A phenylalanine lies among arginines on one helix of the target, a Bacteroidota sensor of ECF-type sigma factor, placing an oily ring beside positive charges. The binder is a helical miniprotein of 92 residues.

Target sequence: MINKFQYALIMKRLTTLMLFVCLMSGLMAQNQDERQKRFEDMKAKRAAFFTERIGLTPEEAEKFWPVYNSLQDQKGKLNDKMRTLFQKTKRNEKGERVFDYEKITDEMIRIKVQEANLEKAYHEKFKKILGAEKLFRYYHTEREWGGELLKFIQRGNGAKR

Starting binder: SNPFFRNERRYLRLYLNGTAEEVLEALFEIEEAVPEFAEEFAETVERYNEALDSGDPAELAAARAELQEAMRQKDRIAIVLGRLIGKFRRLN

All structures and effects described here come from calculation, and none was measured in an experiment. Each candidate makes edits to the parent sequence, meaning the best binder so far, which is replaced only when a candidate improves on it.

What follows from p.Leu52Ile and p.Phe88Leu, when binder Leu52 rests against target Arg35, Gln36 and Phe39, and binder Phe88 against target Ile2, Tyr7, Ile10 and Met11? The predicted effect is negative. Ile52 loses Gln36, and Leu88 retains only Met11. Leucine probably cannot span the hydrophobic patch that the ring covers, though either edit could be responsible.

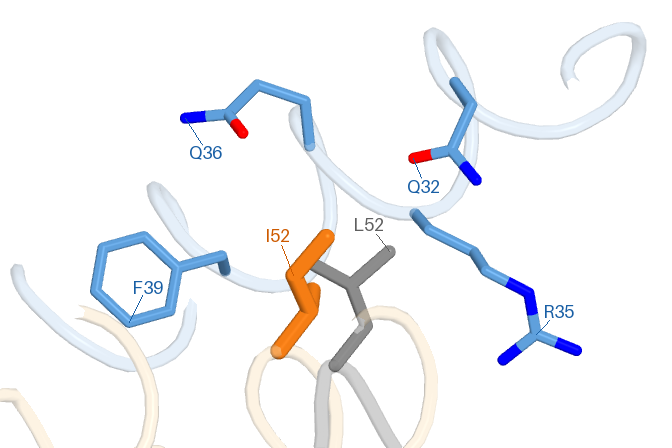
The p.Leu52Ile edit, with the old side chain gray, the new one orange, and target Gln32, Arg35, Gln36 and Phe39 blue. Dashes in these pictures mark polar contacts in a single prediction; only those that persist from model to model count as bonds in the text.

How does p.Leu52Val fare at that same position, together with p.Glu59Arg, where the glutamate only grazes target Asn79 and Arg83? The calculation disfavors the pair. Val52 hardly reaches target Gln36 and Phe39, and Arg59 finds no lasting partner. Valine may simply be too short here.

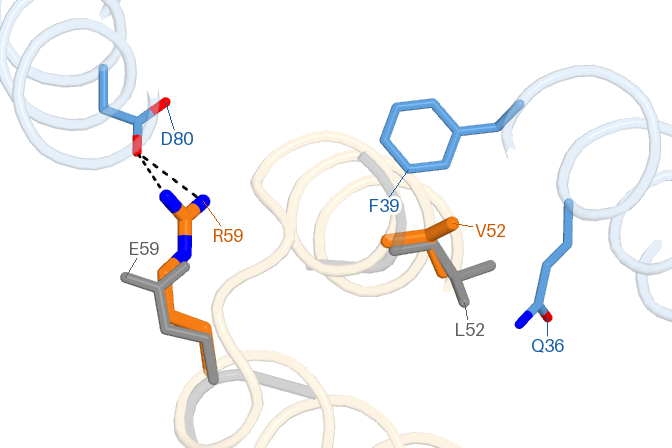
The p.Leu52Val and p.Glu59Arg edits near target Gln36, Phe39 and Asp80, with the old binder overlaid on the new pose.

Binder Pro35 has no regular target contact, Pro57 lies against target Arg46 and Gln72, and binder Arg89 brushes target Tyr7 and Met11. What do p.Pro35Gly, p.Pro57Glu and p.Arg89Pro do? Their predicted effect is strongly negative, even though Glu57 forms a salt bridge with Arg46. Binder Asn92 loses its contact with target Tyr7, so Pro89 may be distorting the end of the third helix, as proline lacks the backbone hydrogen that helices use.

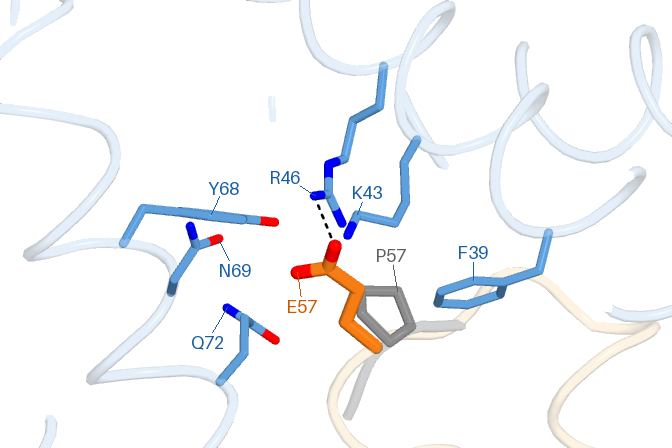
The p.Pro57Glu edit among target residues including Phe39, Arg46 and Gln72.

What about p.Glu31Lys with p.Glu66Asp, given that binder Glu31 bridges to target Arg13 and touches Leu17, while binder Glu66 sits near the like charge of target Asp80? This candidate is heavily disfavored, and it cannot be placed reliably on the target. Lysine plausibly turns attraction to Arg13 into repulsion, while aspartate keeps an acid near Asp80.

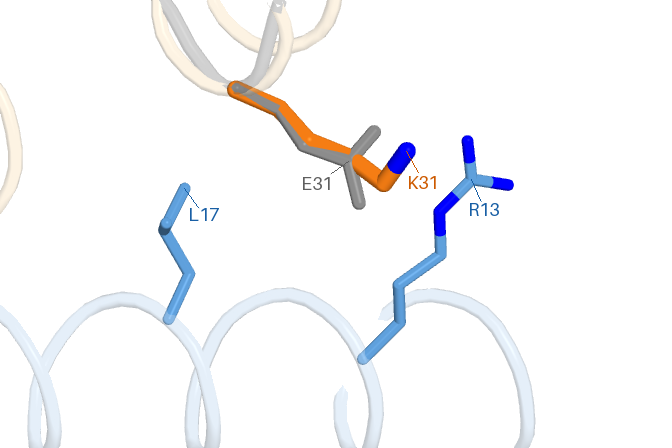
The p.Glu31Lys edit beside target Arg13 and Leu17, with the candidate superimposed on the earlier pose.

Binder Asn49 hydrogen-bonds to target Gln32 and touches Arg35, binder Ala63 skims target Arg83, and binder Glu66 still faces target Asp80. What comes of p.Asn49Asp, p.Ala63Val and p.Glu66Arg? The predicted effect is positive, and all three enter the parent sequence. Asp49 forms salt bridges with target Arg35 and Arg38. Val63 and Arg66 make no consistent contact, but binder Arg47 now pairs with Asp80. Better charge matching is the likely reason, although no single edit can be credited.

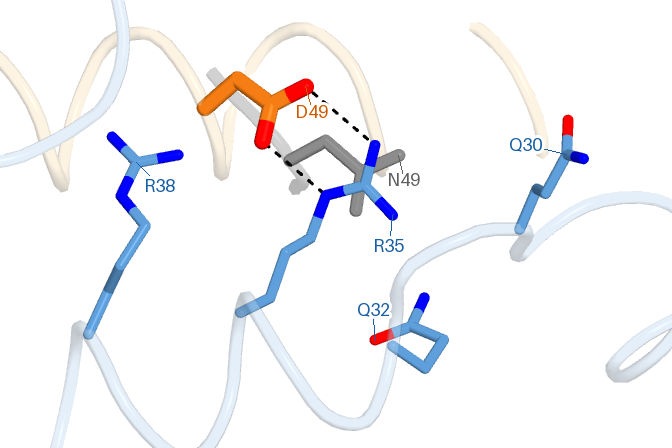
The p.Asn49Asp edit with target Gln30, Gln32, Arg35 and Arg38.

How do p.Glu31Gln, p.Val34Ile and p.Ile77Glu fare, where binder Glu31 pairs with target Arg13, Val34 nestles against target Leu17, Phe20 and Val21, and Ile77 also meets Val21? They are strongly disfavored by the calculation, which finds no trustworthy arrangement of the complex. Removing a salt bridge while pressing a charge against a hydrophobic surface could account for that.

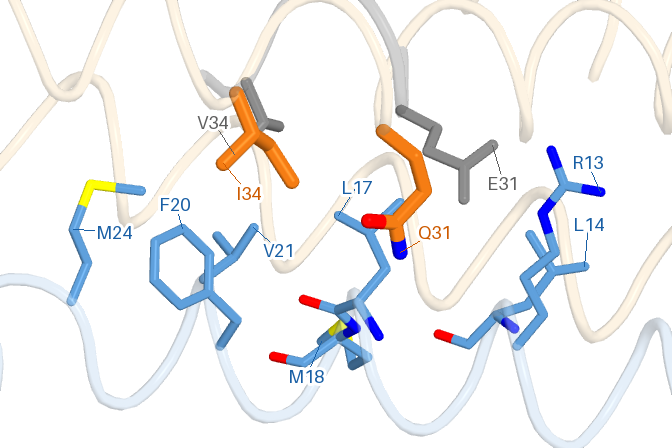
The p.Glu31Gln and p.Val34Ile edits, superimposed on the earlier pose, near target residues including Arg13, Leu17, Phe20 and Val21.

Binder Glu43 has no settled partner, Tyr48 leans on target Arg35, and Leu52 now covers target Arg35, Arg38 and Phe39. What happens with p.Glu43Asp, p.Tyr48Lys and p.Leu52Glu? The predicted effect is large and negative. The binder shifts, leaving Lys48 just within reach of target Gln30 and Glu52 without a stable contact. Despite its arginines, this patch seems to need nonpolar packing as well as opposite charge.

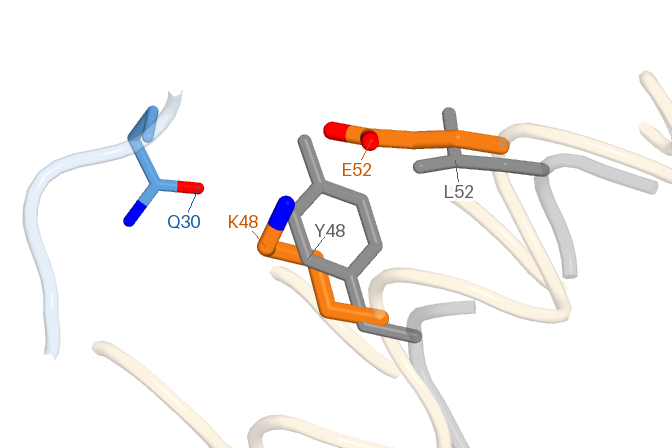
The p.Leu52Glu and p.Tyr48Lys edits with target Gln30, the old binder overlaid on the new pose.

What is the effect of p.Phe28Glu, p.Ala58Asp and p.Arg89Lys, where the old binder residues respectively touch target Arg13, touch target Lys75, and graze target Tyr7 and Met11? The calculation disfavors them. Asp58 gains a salt bridge to Lys75 and Lys89 settles against Met11, but Glu28 scarcely reaches Arg13, and binder Glu31 loses its packing there. The losses around Arg13 may outweigh the gains.

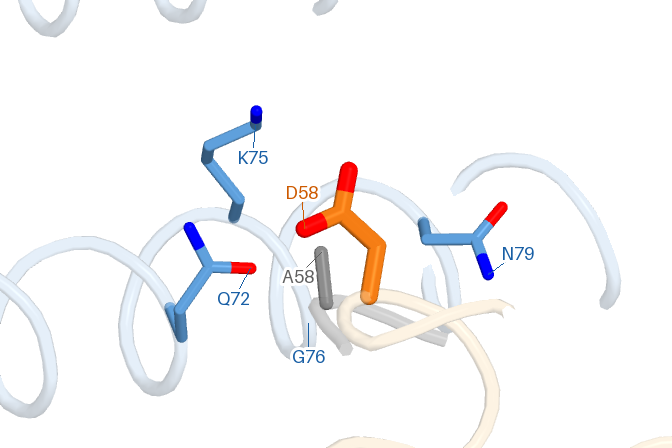
The p.Ala58Asp edit with target Gln72, Lys75, Gly76 and Asn79.

In the parent sequence, Glu59 forms a salt bridge with target Arg83, and Arg64 lies along target Phe39. Where do p.Glu59Ile and p.Arg64Lys lead? The predicted effect is sharply negative. Ile59 only brushes target Leu149, Lys64 holds no contact, and binder Arg47 parts from target Asp80 and Arg83. Breaking up this charged cluster is a plausible cause, as is the lost packing on Phe39.

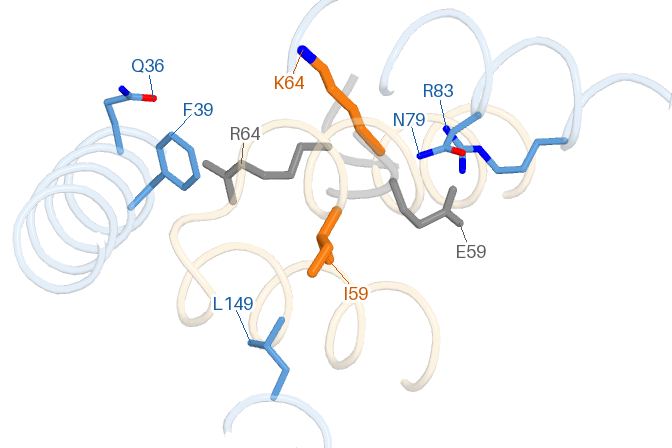
The p.Glu59Ile and p.Arg64Lys edits with target Gln36, Phe39, Asn79, Arg83 and Leu149.

What if p.Leu24Tyr enlarges the binder side chain on target Ile10, while p.Ile77Val trims the one on target Val21? The predicted effect is about neutral, so the parent sequence stands. Both new residues keep the old partners, which suggests some tolerance of size as long as nonpolar contact survives.

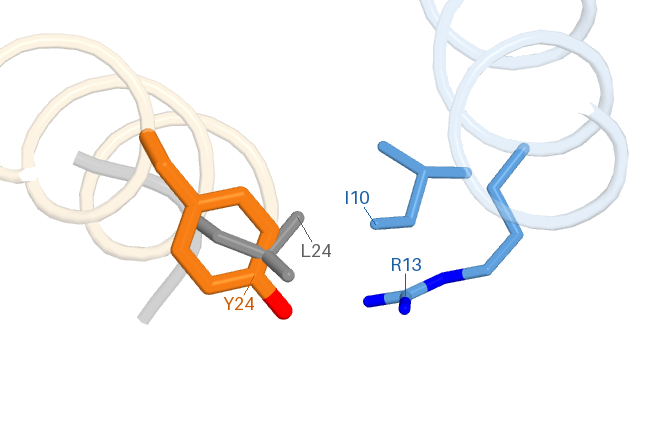
The p.Leu24Tyr edit beside target Ile10 and Arg13.

Binder Glu31 and Glu59 bridge to target Arg13 and Arg83 respectively, and binder Leu52 occupies the patch around target Phe39. How do p.Glu31Gln, p.Leu52Pro and p.Glu59Met turn out? They are strongly disfavored. Gln31 still hydrogen-bonds to Arg13, but the binder moves, bringing Pro52 against target Met42 and Leu149, and Met59 against target Leu149, Leu150 and Ile153. Proline within a helix and the loss of salt bridges may both contribute.

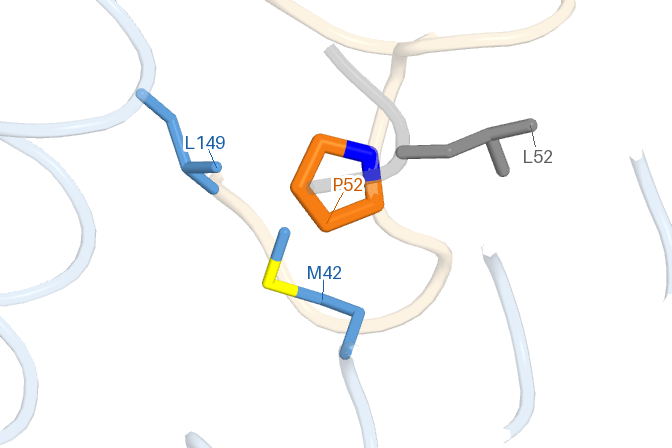
The p.Leu52Pro edit near target Met42 and Leu149, with the old binder overlaid on the new pose.

And if p.Leu52Ala and p.Glu59Asp shorten the binder side chains that reach target Phe39 and Arg83? A large negative effect is predicted. The binder changes position, and neither new residue keeps hold of the target. Reach appears to matter, since each edit preserves the side chain's chemical class.

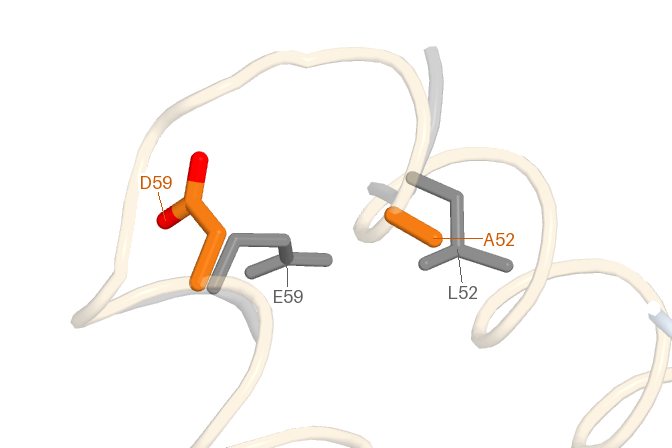
The p.Leu52Ala and p.Glu59Asp edits, with the old binder overlaid on the new pose and no target residue near enough to draw.

What results from p.Leu52Arg, where leucine meets target Arg35, Arg38 and Phe39, combined with p.Leu81Val, where leucine meets target Leu17 and Met18? The calculation disfavors this by a wide margin. Val81 keeps its partners, whereas Arg52 merely grazes target Gln32 in a displaced complex. Repulsion from the target's arginines is a reasonable inference.

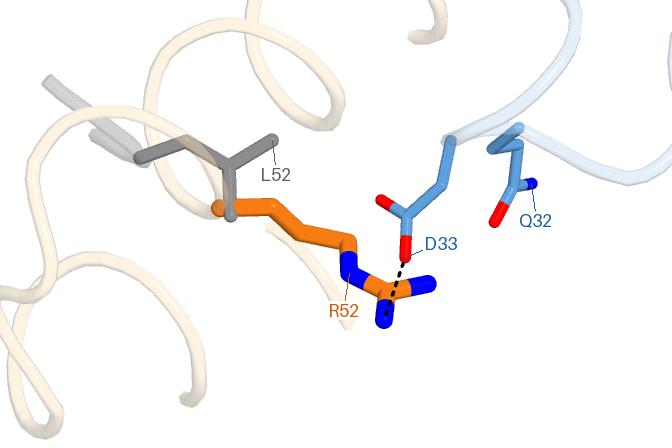
The p.Leu52Arg edit near target Gln32 and Asp33, with the old binder overlaid on the new pose.

Binder Asp49 pairs with target Arg35 and Arg38, and binder Ala58 touches target Lys75. What do p.Asp49Asn and p.Ala58Asp bring? The predicted effect is strongly negative. Asn49 rests on Arg35 without the salt bridges, and Asp58 touches Lys75, this time with no bridge. This points to the value of an acid at position 49, although Asp58, now seen in two disfavored candidates, may share the blame.

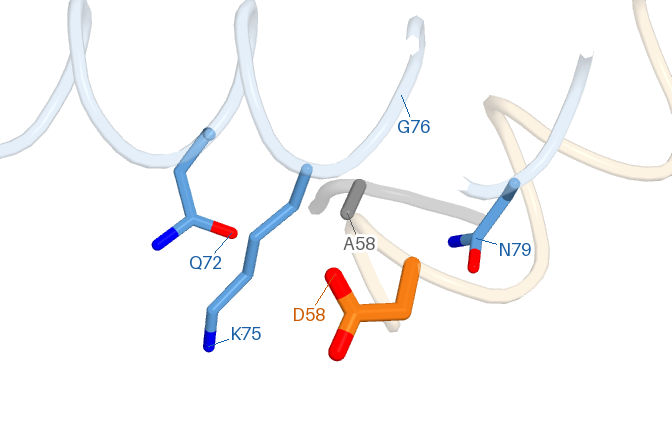
The p.Ala58Asp edit in this candidate, beside target Gln72, Lys75, Gly76 and Asn79.

How do p.Phe28Gln and p.Arg47Trp fare, when binder Phe28 lies on target Arg13, and binder Arg47 bridges to target Asp80 while pressing against the like charge of target Arg83? The pair is favored by the calculation and joins the parent sequence. Gln28 makes only faint contact with Arg13, and Trp47 spreads over Asp80 and Arg83. Binder Glu59 trades its bridge with Arg83 for a hydrogen bond to target Asn79. Tryptophan probably offers a broad surface without charge repulsion, but neither edit is tested alone.

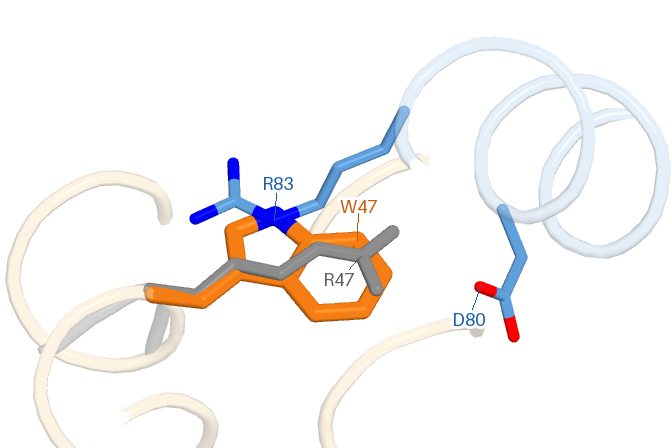
The p.Arg47Trp edit with target Asp80 and Arg83.

What about p.Tyr48Phe, which takes the hydroxyl off the ring lying on target Arg35, and p.Asn92Asp, which makes the side chain touching target Tyr7 acidic? The predicted effect is strongly negative, and no dependable placement of the binder emerges. There are therefore no contacts to explain why such modest edits cost so much.

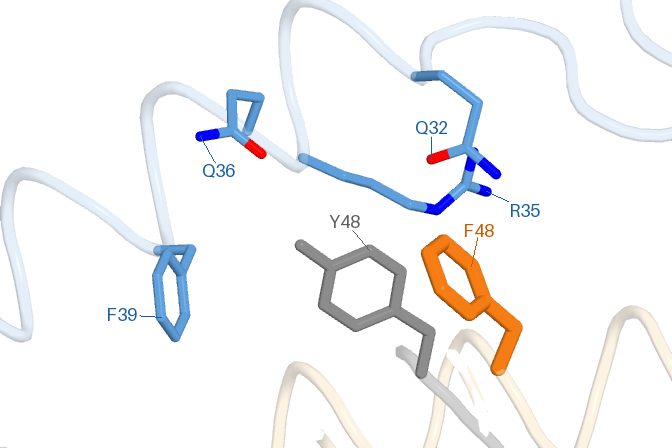
The p.Tyr48Phe edit, superimposed on the earlier pose, with target Gln32, Arg35, Gln36 and Phe39.

The best design overall carries p.Phe28Gln, p.Arg47Trp, p.Asn49Asp, p.Ala63Val and p.Glu66Arg. The calculation favors it greatly over the start and models its interface with confidence.

Final binder: SNPFFRNERRYLRLYLNGTAEEVLEALQEIEEAVPEFAEEFAETVEWYDEALDSGDPAELAAVRARLQEAMRQKDRIAIVLGRLIGKFRRLN

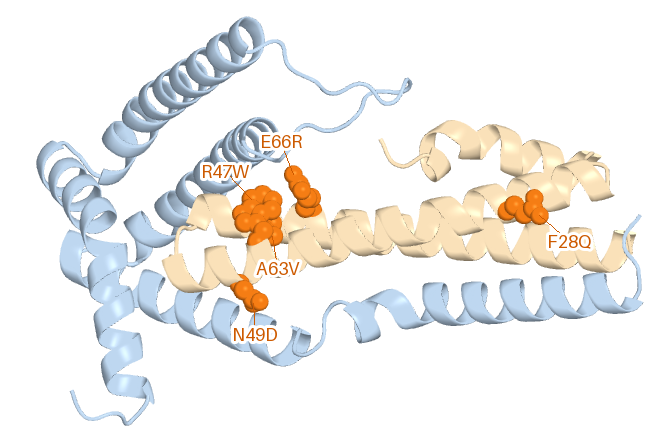
The whole final complex, with the target pale blue, the binder pale orange, and side chains that differ from the start as orange spheres.

For this target, the predictions favor a long nonpolar face against the stretch from target Ile2 to Met28. Binder Leu24, Leu27, Val34, Phe37, Ala38, Phe41, Ile77, Leu81, Ile85 and Phe88 supply it, with an acid at binder position 31 to meet target Arg13. Around target Arg35, Arg38 and Phe39, they favor binder Leu52 flanked by Tyr48 and the acids Asp49 and Asp53. Every candidate replacing Leu52 is disfavored, though each carries other edits too. Near target Asn79, Asp80 and Arg83, the preferred design combines the broad ring of binder Trp47 with polar partners: Glu59 for Asn79, Arg66 for Asp80 and Glu50 for Arg83.

The predictions argue against charges on the nonpolar face, new prolines within helices, and shortening or neutralizing the acids that face the target's arginines. They also suggest that an added salt bridge does not by itself make up for packing lost elsewhere.